# Study Notes: A Nanobody on a DNA Breaking-Rejoining Protein

## The starting design and how it sits

The target is a DNA breaking-rejoining protein from Xanthomonadales; the sequence may be one domain of it. The binder is a nanobody, numbered sequentially along its chain rather than by an antibody scheme. Both the structures and the binding outcomes here are computed from modelled interfaces, not measured.

Target sequence: MAVLLAMAGTASAADPACKTNFKQEGKFMTGRSFTTFDTVPGVNVSTAYKRIYAEGTKSGLRVASSDEKAGVISFEQPNGGVDFTGAKATLPWNVVIEAQGKKDVKITVTKTTPGGFSTSTDFQITSMCAVIDAAR

Starting nanobody: QVKLQQSGGGLVQPGGSLRLSCAASESITRSYEAGWYRQAPGNQRELVATIKSDGSTDYADSVKGRFTISRDNAKNTVYLQMNNLEPGDTAVYYCNLEIPTTKFIASAYWGQGTQVTVSS

The two are predicted to dock like this:
């Protein structure tokens, strides 16, 4: 029956793990925290670090601090807009890269916004997944 | 840089209608998400409606079936059509745009607010 082969195409559209792992906490007025993670096969901590560092800076994030051996990068995101009171803020990103077995890494990405900052959940998922994807 | 100019508010009787407009100061060629928020005196600002880059919409339960968000990309304008207005809809309404500039960065912009008053 050809029906199962047609359904295989829809199965390939299944959400990636970084999207399904995505969590949002907090509220618009008091501040929100966004986090996700995924496992990236076939890379070590040093390689994932270098790839994420390069892609983040190329795409406009500033490195506030980092430690390659520990697998940690703290980025700051400039925001070209303002909150609803007119205040500007620099948004922190934290990336933690942990060895997982001998050949893989687990990458955790966290980002926060202060109260009153509007941001799309869809954009947060896409951008945070893109950080993990930079390691692949 | 991008400024949002709001218009279309005012005083209306219960059951009436208003259309709010939010015009960007320049053409926006990138995909963006837009939203309308409102804030009544003594309350926190709350989300009312959103329209995503793909055109899909979402609404607060309190306005579903009465309010419609839309946009006209040729005019760089986002609208909120408000029907069957109730006194509880009295608030300052704010438009908001989020415009991606890189794969990691989006800029958020707010309009200055438009008063809507529904007198009983």
């Amino acid at each position: 029956m050809a029906v199962l082969l047609a359904m295989a195409g829809t199965a390939s559209a299944a959400d990636p793990a970084c999207k399904t792992n995505f969590k949002q906490e907090g509220k618009f007025m008091t501040g929100r925290s966004f986090t996700t993670f995924d496992t990236v096969p076939g890379v070590n901590v040093s390689t994932a670090y270098k790839r994420i560092y390069a892609e983040g800076t190329k795409s406009g994030l500033r490195v506030a601090s980092s430690d390659e051996k520990a697998g940690v990068i703290s980025f700051e995101q400039p925001n070209g807009g303002v909150d609803f009171t007119g205040a500007k803020a620099t948004l922190p990103w934290n990336v933690v890269i942990e060895a997982q077995g001998k050949k893989d890494v687990k990458i955790t990405v966290t980002k926060t916004t202060p109260g009153g900052f509007s941001t799309s959940t869809d954009f947060q998922i896409t951008s945070m997944c893109a950080v993990i994807d930079a390691a692949r | 840089q991008v400024k949002l100019q709001q218009s279309g508010g005012g005083l209306v009787q219960p059951g009436g209608s208003l259309r709010l407009s939010c015009a960007a100061s320049e053409s926006i060629t990138r995909s963006y998400e837009a939203g309308w928020y409102r804030q009544a005196p003594g309350n926190q600002r709350e989300l009312v409606a959103t329209i995503k880059s793909d055109g899909s919409t979402d609404y607060a339960d309190s306005v579903k079936g009465r309010f419609t968000i839309s946009r006209d990309n040729a005019k760089n304008t986002v609208y909120l059509q408000m029907n069957n207005l109730e006194p509880g809809d009295t608030a300052v309404y704010y438009c908001n745009l989020e415009i991606p500039t890189t794969k990691f960065i989006a800029s958020a912009y707010w309009g200055q607010g438009t008063q809507v008053t529904v007198s009983s």

In the starting model, the binder's long CDR3 loop does most of the work. Its Phe104 sits among the target's Glu55, Gly56, Ser59, Leu61, Trp93, Ser127, Ala130 and Val131. Beside it, Lys103 forms a salt bridge with Glu55. Pro100 and Ala106 rest on Phe123, while Glu98 holds Thr119 and Ser120. From CDR2, Lys52 pairs with Asp122. Framework residues Tyr37, Gln44, Arg45 and Trp110 cover Phe28, Met29, Phe84 and Ser118.

## Along the CDR3 loop

Q: Binder Glu98 hydrogen-bonds to target Thr119 and the backbone of Ser120; Ile105 packs on Gly60 and Gln77. I'd welcome your opinion on whether Glu98→Leu with Ile105→Tyr pushes the predicted affinity up or down.

A: Neither direction, it seems; the running best stays. Leu98 keeps packing contacts but loses the hydrogen bonds, while Tyr105 gains one to Gly60's backbone and reaches Asn79. These changes may offset each other, though the pair cannot be separated.

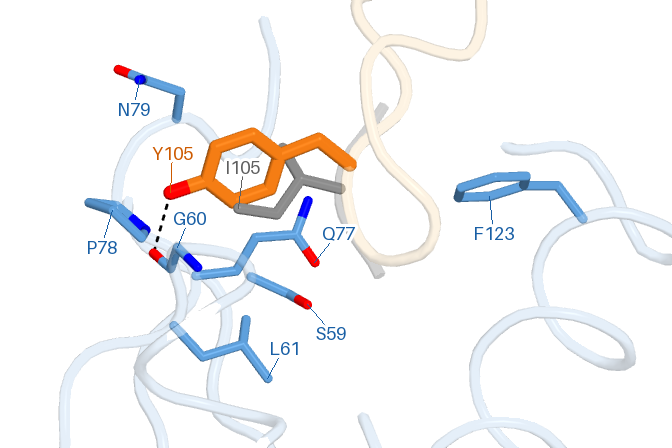
Close-up of Ile105→Tyr, old side chain gray, new one orange and target residues blue, including Gly60, Gln77 and Asn79. Throughout, dashed lines are the polar contacts of just the one model drawn; a bond that most other predictions lack is treated as absent in the text.

Q: Binder Thr102 packs on target Ser59 and hydrogen-bonds to its backbone. Could you give me your verdict on Thr102→Arg: a help, a hindrance, or neither for predicted binding?

A: A hindrance, by prediction, so the substitution is dropped. Arg102 still packs on Ser59, but its hydrogen bond moves to the backbone of Lys58. Bringing a positive charge near that lysine probably costs something.

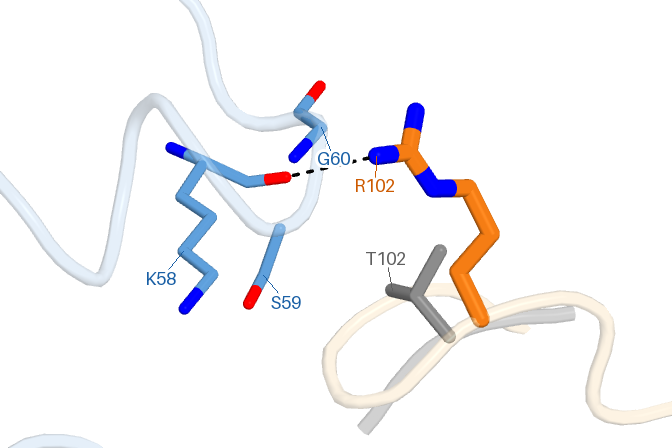
Close-up of Thr102→Arg with target residues Lys58, Ser59 and Gly60.

Q: Lys103 and Phe104 are as described at the start. I'd be thankful if you could tell me whether the Lys103→Arg, Phe104→Leu variant loses or gains predicted affinity relative to the running best.

A: It gains affinity in the prediction and becomes the running best. Arg103 keeps the salt bridge with Glu55 and adds packing on Ala130. Leu104 touches fewer residues than Phe104 did, so perhaps a smaller greasy side chain suits the pocket better. The two effects are not isolated.

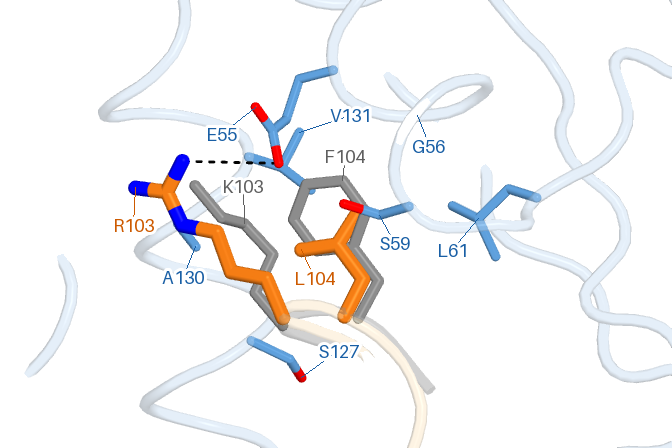
Close-up of Phe104→Leu and Lys103→Arg with target residues including Glu55, Leu61, Ser127 and Ala130.

Q: Binder Asp54, in CDR2, has no steady target contact; Ile105 now packs on Gly60, Leu61 and Gln77. Which better describes the Asp54→Ser, Ile105→Val variant: a predicted stronger binder than the running best, or a weaker one?

A: Neither; it is predicted to bind equivalently, and the running best is unchanged. Ser54 also makes no steady contact. Val105 keeps only Gln77, but Lys52 gains packing on Asp122 and Trp110 on Ser118, which may compensate.

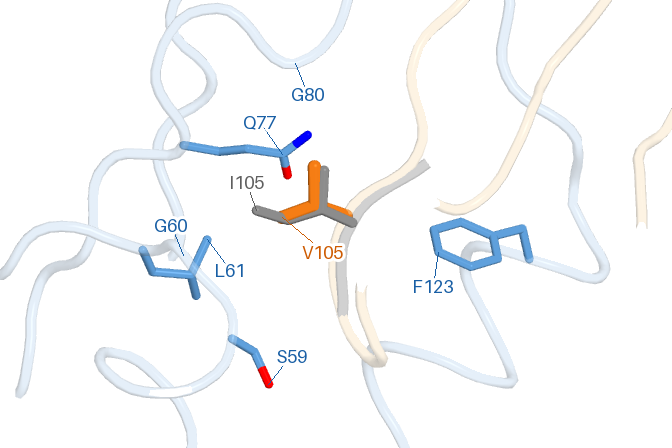
Close-up of Ile105→Val with target residues including Gly60, Leu61 and Gln77.

## The CDR1 side

Q: Binder Tyr32 packs on target Asp122 and Phe123. Is Tyr32→Gln likely to make the binder stickier toward the target?

A: Yes, it is predicted to be stickier, and Gln32 is carried forward. It touches only Phe123, while neighbouring Lys52 now packs on Asp122. Replacing a bulky ring with a smaller side chain may leave the lysine more room.

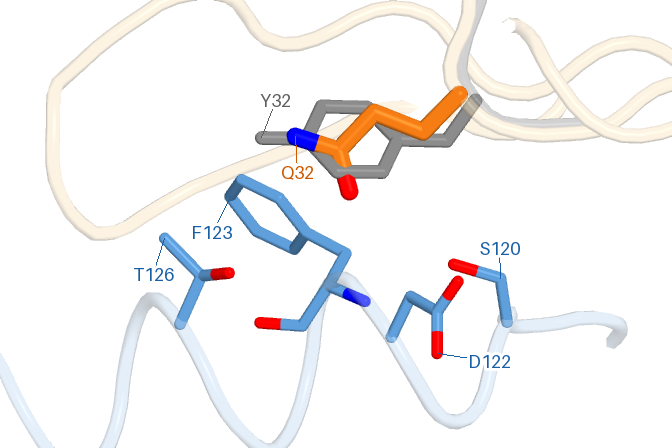
Close-up of Tyr32→Gln with target residues Ser120, Asp122, Phe123 and Thr126.

## Back to CDR3

Q: Glu98 hydrogen-bonds to target Thr119 and Ser120, and packs on both and on Phe123; Arg103 bridges to Glu55 and packs on Ala130. Does Glu98→Asp with Arg103→Lys push the predicted affinity up or down?

A: Down, by prediction, so neither substitution is kept. Asp98 retains only the hydrogen bond to Ser120's backbone, while Lys103 keeps all of arginine's listed contacts. The shorter acid probably reaches less well, but the variant does not isolate it.

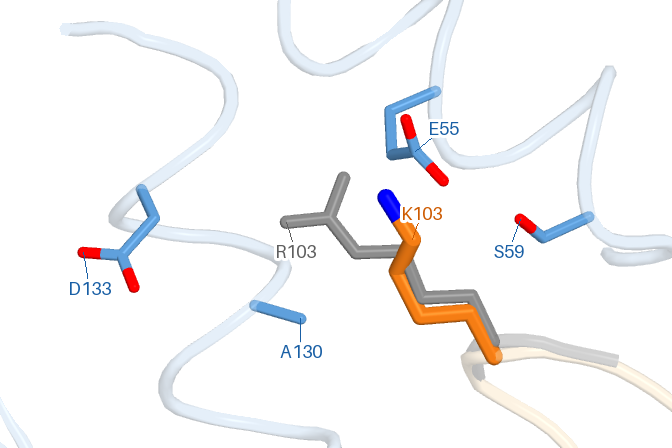
Close-up of Arg103→Lys with target residues Glu55, Ser59, Ala130 and Asp133.

Q: Ile105 packs on target Gly60, Leu61 and Gln77. What is your verdict on Ile105→His: a help, a hindrance, or neither for predicted binding?

A: A large hindrance, according to the prediction; Ile105 stays. His105 packs on Gln77 alone, and contacts are also lost by Leu104 with Glu55 and by Ala108 with Ser118. A more polar ring probably suits this spot less well than a greasy side chain.

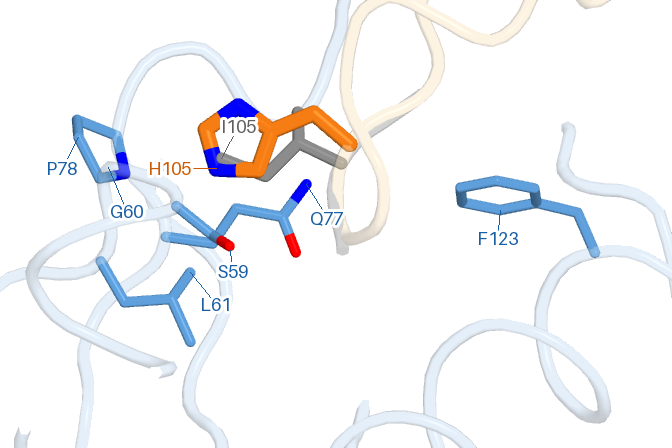
Close-up of Ile105→His with target residues including Gly60, Leu61 and Gln77.

Q: Ile105 holds those same three contacts, and Ala108 packs on target Ser118. Does the Ile105→Phe, Ala108→Leu variant lose or gain predicted affinity relative to the running best?

A: It loses a great deal of predicted affinity and is set aside. Yet Phe105 keeps all three contacts, and Leu108 adds Phe117. Lys52 does lose its packing on Asp122, but the contacts do not account for so large a drop.

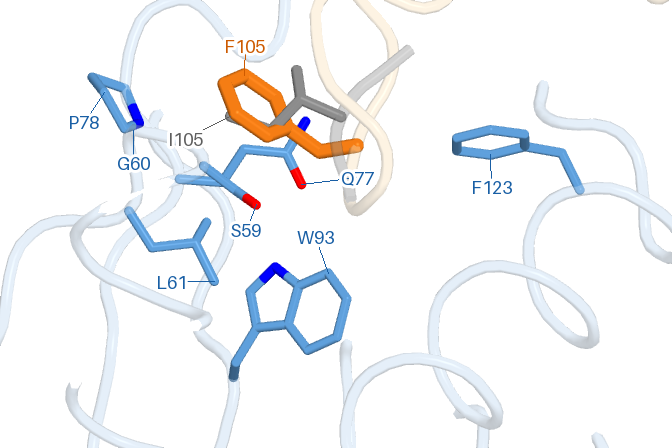
Close-up of Ile105→Phe with target residues including Gly60, Leu61, Gln77 and Trp93.

Q: Binder Pro100 packs on target Phe123. Which better describes the Pro100→Leu variant: a predicted stronger binder than the running best, or a weaker one?

A: A much weaker one, by prediction, so proline remains. Leu100 still packs on Phe123; the only listed loss is Leu104's contact with Glu55. Perhaps proline's rigidity helps hold the loop, since contact alone does not explain the result.

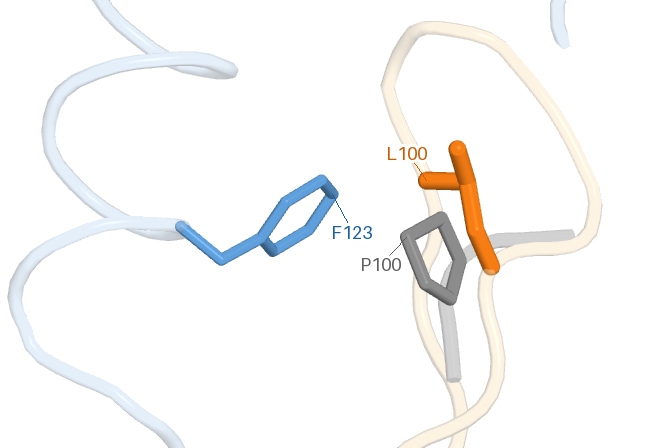
Close-up of Pro100→Leu with target residue Phe123.

Q: Pro100 lies on Phe123, and Leu104 packs on target Glu55, Ser59, Leu61, Trp93, Ser127 and Val131. Is Pro100→Met with Leu104→Ala likely to make the binder stickier?

A: No, it is predicted to be far less sticky, and the running best stands. Met100 still meets Phe123, but Ala104 packs only on Ser127, with a backbone hydrogen bond there. Alanine is probably too small to fill the pocket, though the methionine may share the blame.

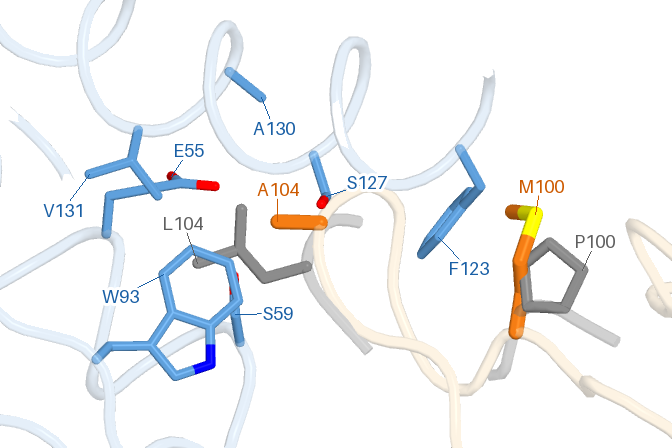
Close-up of Leu104→Ala and Pro100→Met with target residues including Trp93, Phe123, Ser127 and Val131.

## CDR1 and the far end of CDR3

Q: Gln32 packs on target Phe123, and Ala108 on Ser118. In your opinion, does Gln32→Gly with Ala108→Tyr push the predicted affinity up or down?

A: Up, by prediction, and both substitutions are carried forward. Gly32 makes no steady contact, whereas Tyr108 packs on Phe117, Ser118 and Thr119 and hydrogen-bonds to Thr119. The larger aromatic side chain probably helps, despite lost contacts at Tyr37 and Glu98, but the pair is untested apart.

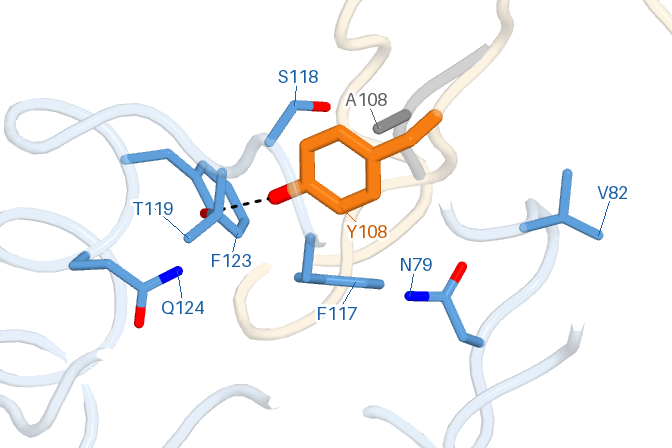
Close-up of Ala108→Tyr with target residues including Phe117, Ser118, Thr119 and Phe123.

## CDR2 and CDR3 together

Q: Lys52 packs on and bridges to target Asp122; Thr102 packs on Ser59 and hydrogen-bonds to its backbone. Is Lys52→Asn with Thr102→Leu a help, a hindrance, or neither for predicted binding?

A: A hindrance, the prediction says, so both original residues stay. Asn52 replaces the salt bridge with a hydrogen bond, and Leu102 keeps only packing on Ser59. Losing a charge pair and a polar contact probably hurts, in unknown shares.

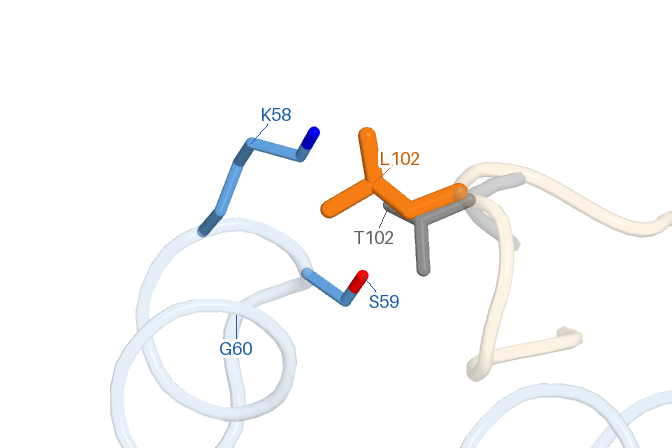
Close-up of Thr102→Leu with target residues Lys58, Ser59 and Gly60.

Q: Arg103 bridges to target Glu55 and packs on it and Ala130; Leu104 packs on Ser59, Leu61, Trp93, Ser127 and Val131. Does the Arg103→Lys, Leu104→Asn variant lose or gain predicted affinity?

A: It loses affinity heavily in the prediction and is not adopted. Lys103 keeps only Ala130. Asn104 hydrogen-bonds to Ser59 and to Ser127's backbone, but loses Val131. A polar side chain probably sits poorly in this largely greasy pocket; the lost salt bridge may add to the cost.

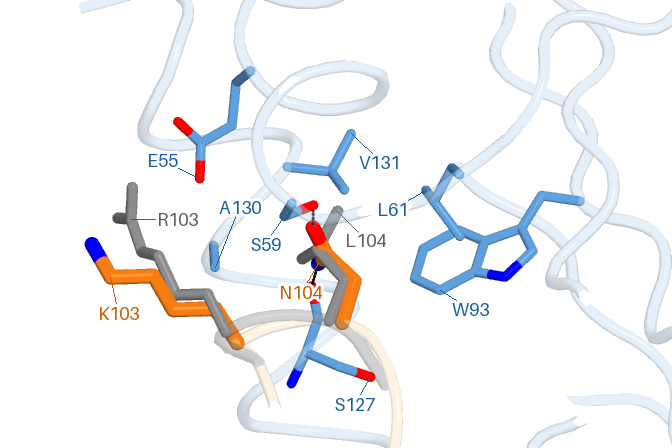
Close-up of Leu104→Asn and Arg103→Lys with target residues including Glu55, Leu61, Trp93 and Val131.

Q: Binder Ala106 packs on target Phe123. Which better describes Ala106→Arg: a predicted stronger binder than the running best, or a weaker one?

A: A far weaker one, by prediction; alanine stays. Arg106 still packs on Phe123, but Lys52 loses its salt bridge with Asp122 and Glu98 its hydrogen bond to Ser120. A large, charged side chain probably disturbs this crowded area.

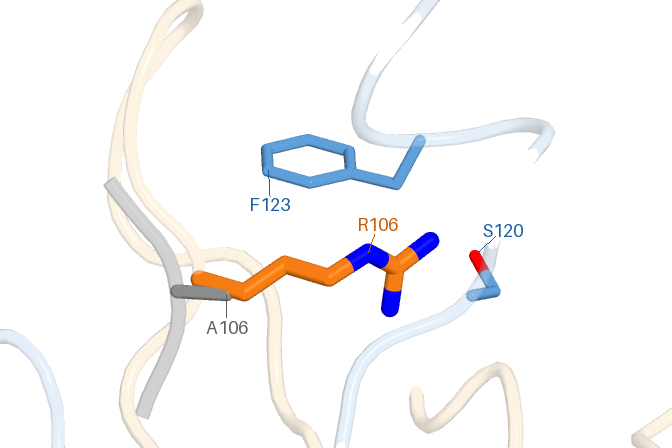
Close-up of Ala106→Arg with target residues Ser120 and Phe123.

Q: Leu104 fills the pocket as before, while binder Tyr109 has no steady target contact. Is Leu104→Ile with Tyr109→Met likely to make the binder stickier?

A: No, it is predicted to be far less sticky, and the running best holds. Ile104 keeps most of the packing and gains a backbone hydrogen bond to Ser127; Met109 touches nothing steadily. Thr102 loses its hydrogen bond to Ser59, but the contacts do not clearly explain so large a loss.

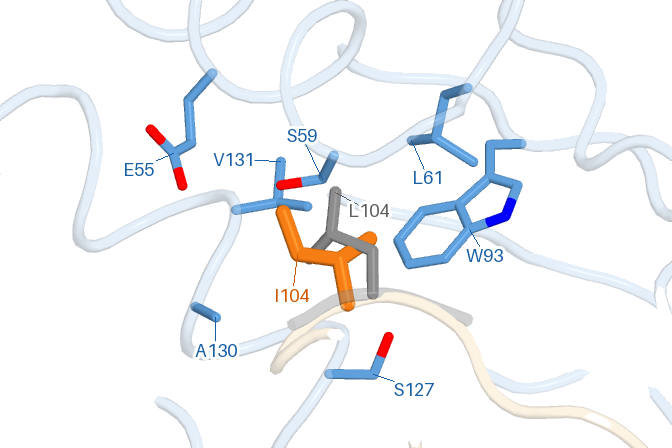
Close-up of Leu104→Ile with target residues including Ser59, Leu61, Trp93 and Ser127.

Q: Thr102 packs on target Ser59 and hydrogen-bonds to its backbone. Does Thr102→Pro push the predicted affinity up or down?

A: Down, by prediction, so threonine is retained. Pro102 makes no steady contact, and Arg103 shifts its packing from Glu55 and Ala130 to Lys58 and Ser59. Losing threonine's polar side chain is a likely part of the cost.

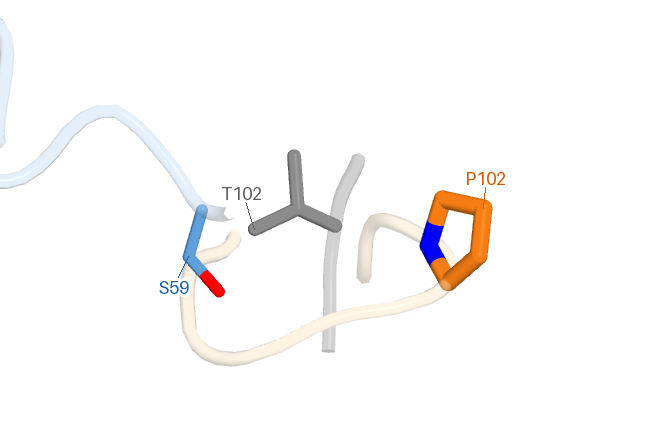
Close-up of Thr102→Pro with target residue Ser59.

Q: Lys52 bridges to target Asp122, and Ile105 packs on Gly60, Leu61 and Gln77. What is your verdict on Lys52→Glu with Ile105→Asn: a help, a hindrance, or neither for predicted binding?

A: A severe hindrance, as predicted, and neither is kept. Glu52 places a like charge near Asp122, which probably repels it. Asn105 hydrogen-bonds to Gln77 but loses Gly60 and Leu61; the two effects remain entangled.

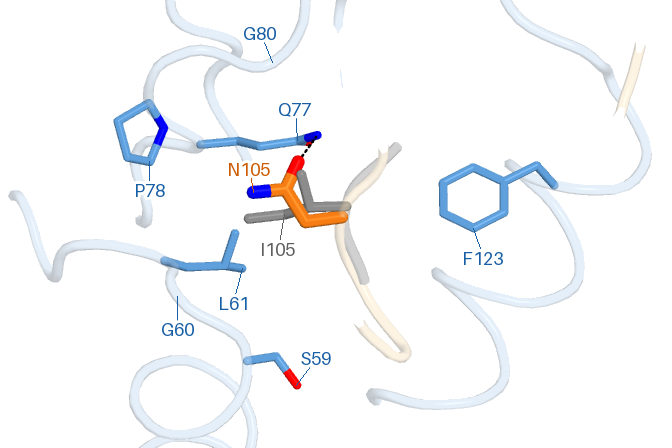
Close-up of Ile105→Asn with target residues including Gly60, Leu61 and Gln77.

## The design that stands at the end

The overall best is the Gln32→Gly, Ala108→Tyr variant, which also carries Arg103 and Leu104. It is predicted to bind far better than the starting design.

Final nanobody: QVKLQQSGGGLVQPGGSLRLSCAASESITRSGEAGWYRQAPGNQRELVATIKSDGSTDYADSVKGRFTISRDNAKNTVYLQMNNLEPGDTAVYYCNLEIPTTRLIASYYWGQGTQVTVSS

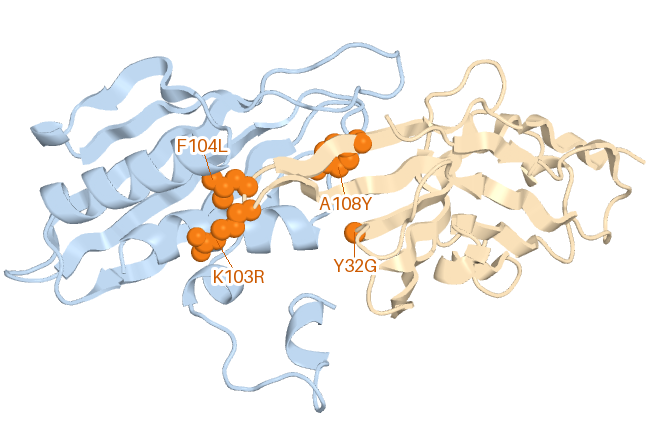
The whole final complex, target pale blue and binder pale orange, with side chains that differ from the start as orange spheres.

## What this target wants from a binder

The predictions favor leucine at binder position 104, in the pocket around Leu61, Trp93 and Val131. Alanine, asparagine and isoleucine all fare far worse there, though each arrives with another substitution. Arginine at 103, facing Glu55, is favored but never tested alone.

At 102, keep threonine: arginine, leucine and proline all score as losses, and none keeps its hydrogen bond to Ser59's backbone. At 105, isoleucine is a safe choice. Valine and tyrosine look neutral in paired variants, histidine alone is strongly unfavorable, and the pairs containing phenylalanine or asparagine also fall far.

Near Phe123, keep Pro100 and the small Ala106. A positive charge at 52 suits Asp122; avoid an acid there. Position 32 tolerates losing its aromatic ring, and tyrosine at 108 looks promising beside Phe117 and Thr119, although its benefit is not isolated. Above all, similar contacts do not guarantee similar predicted binding.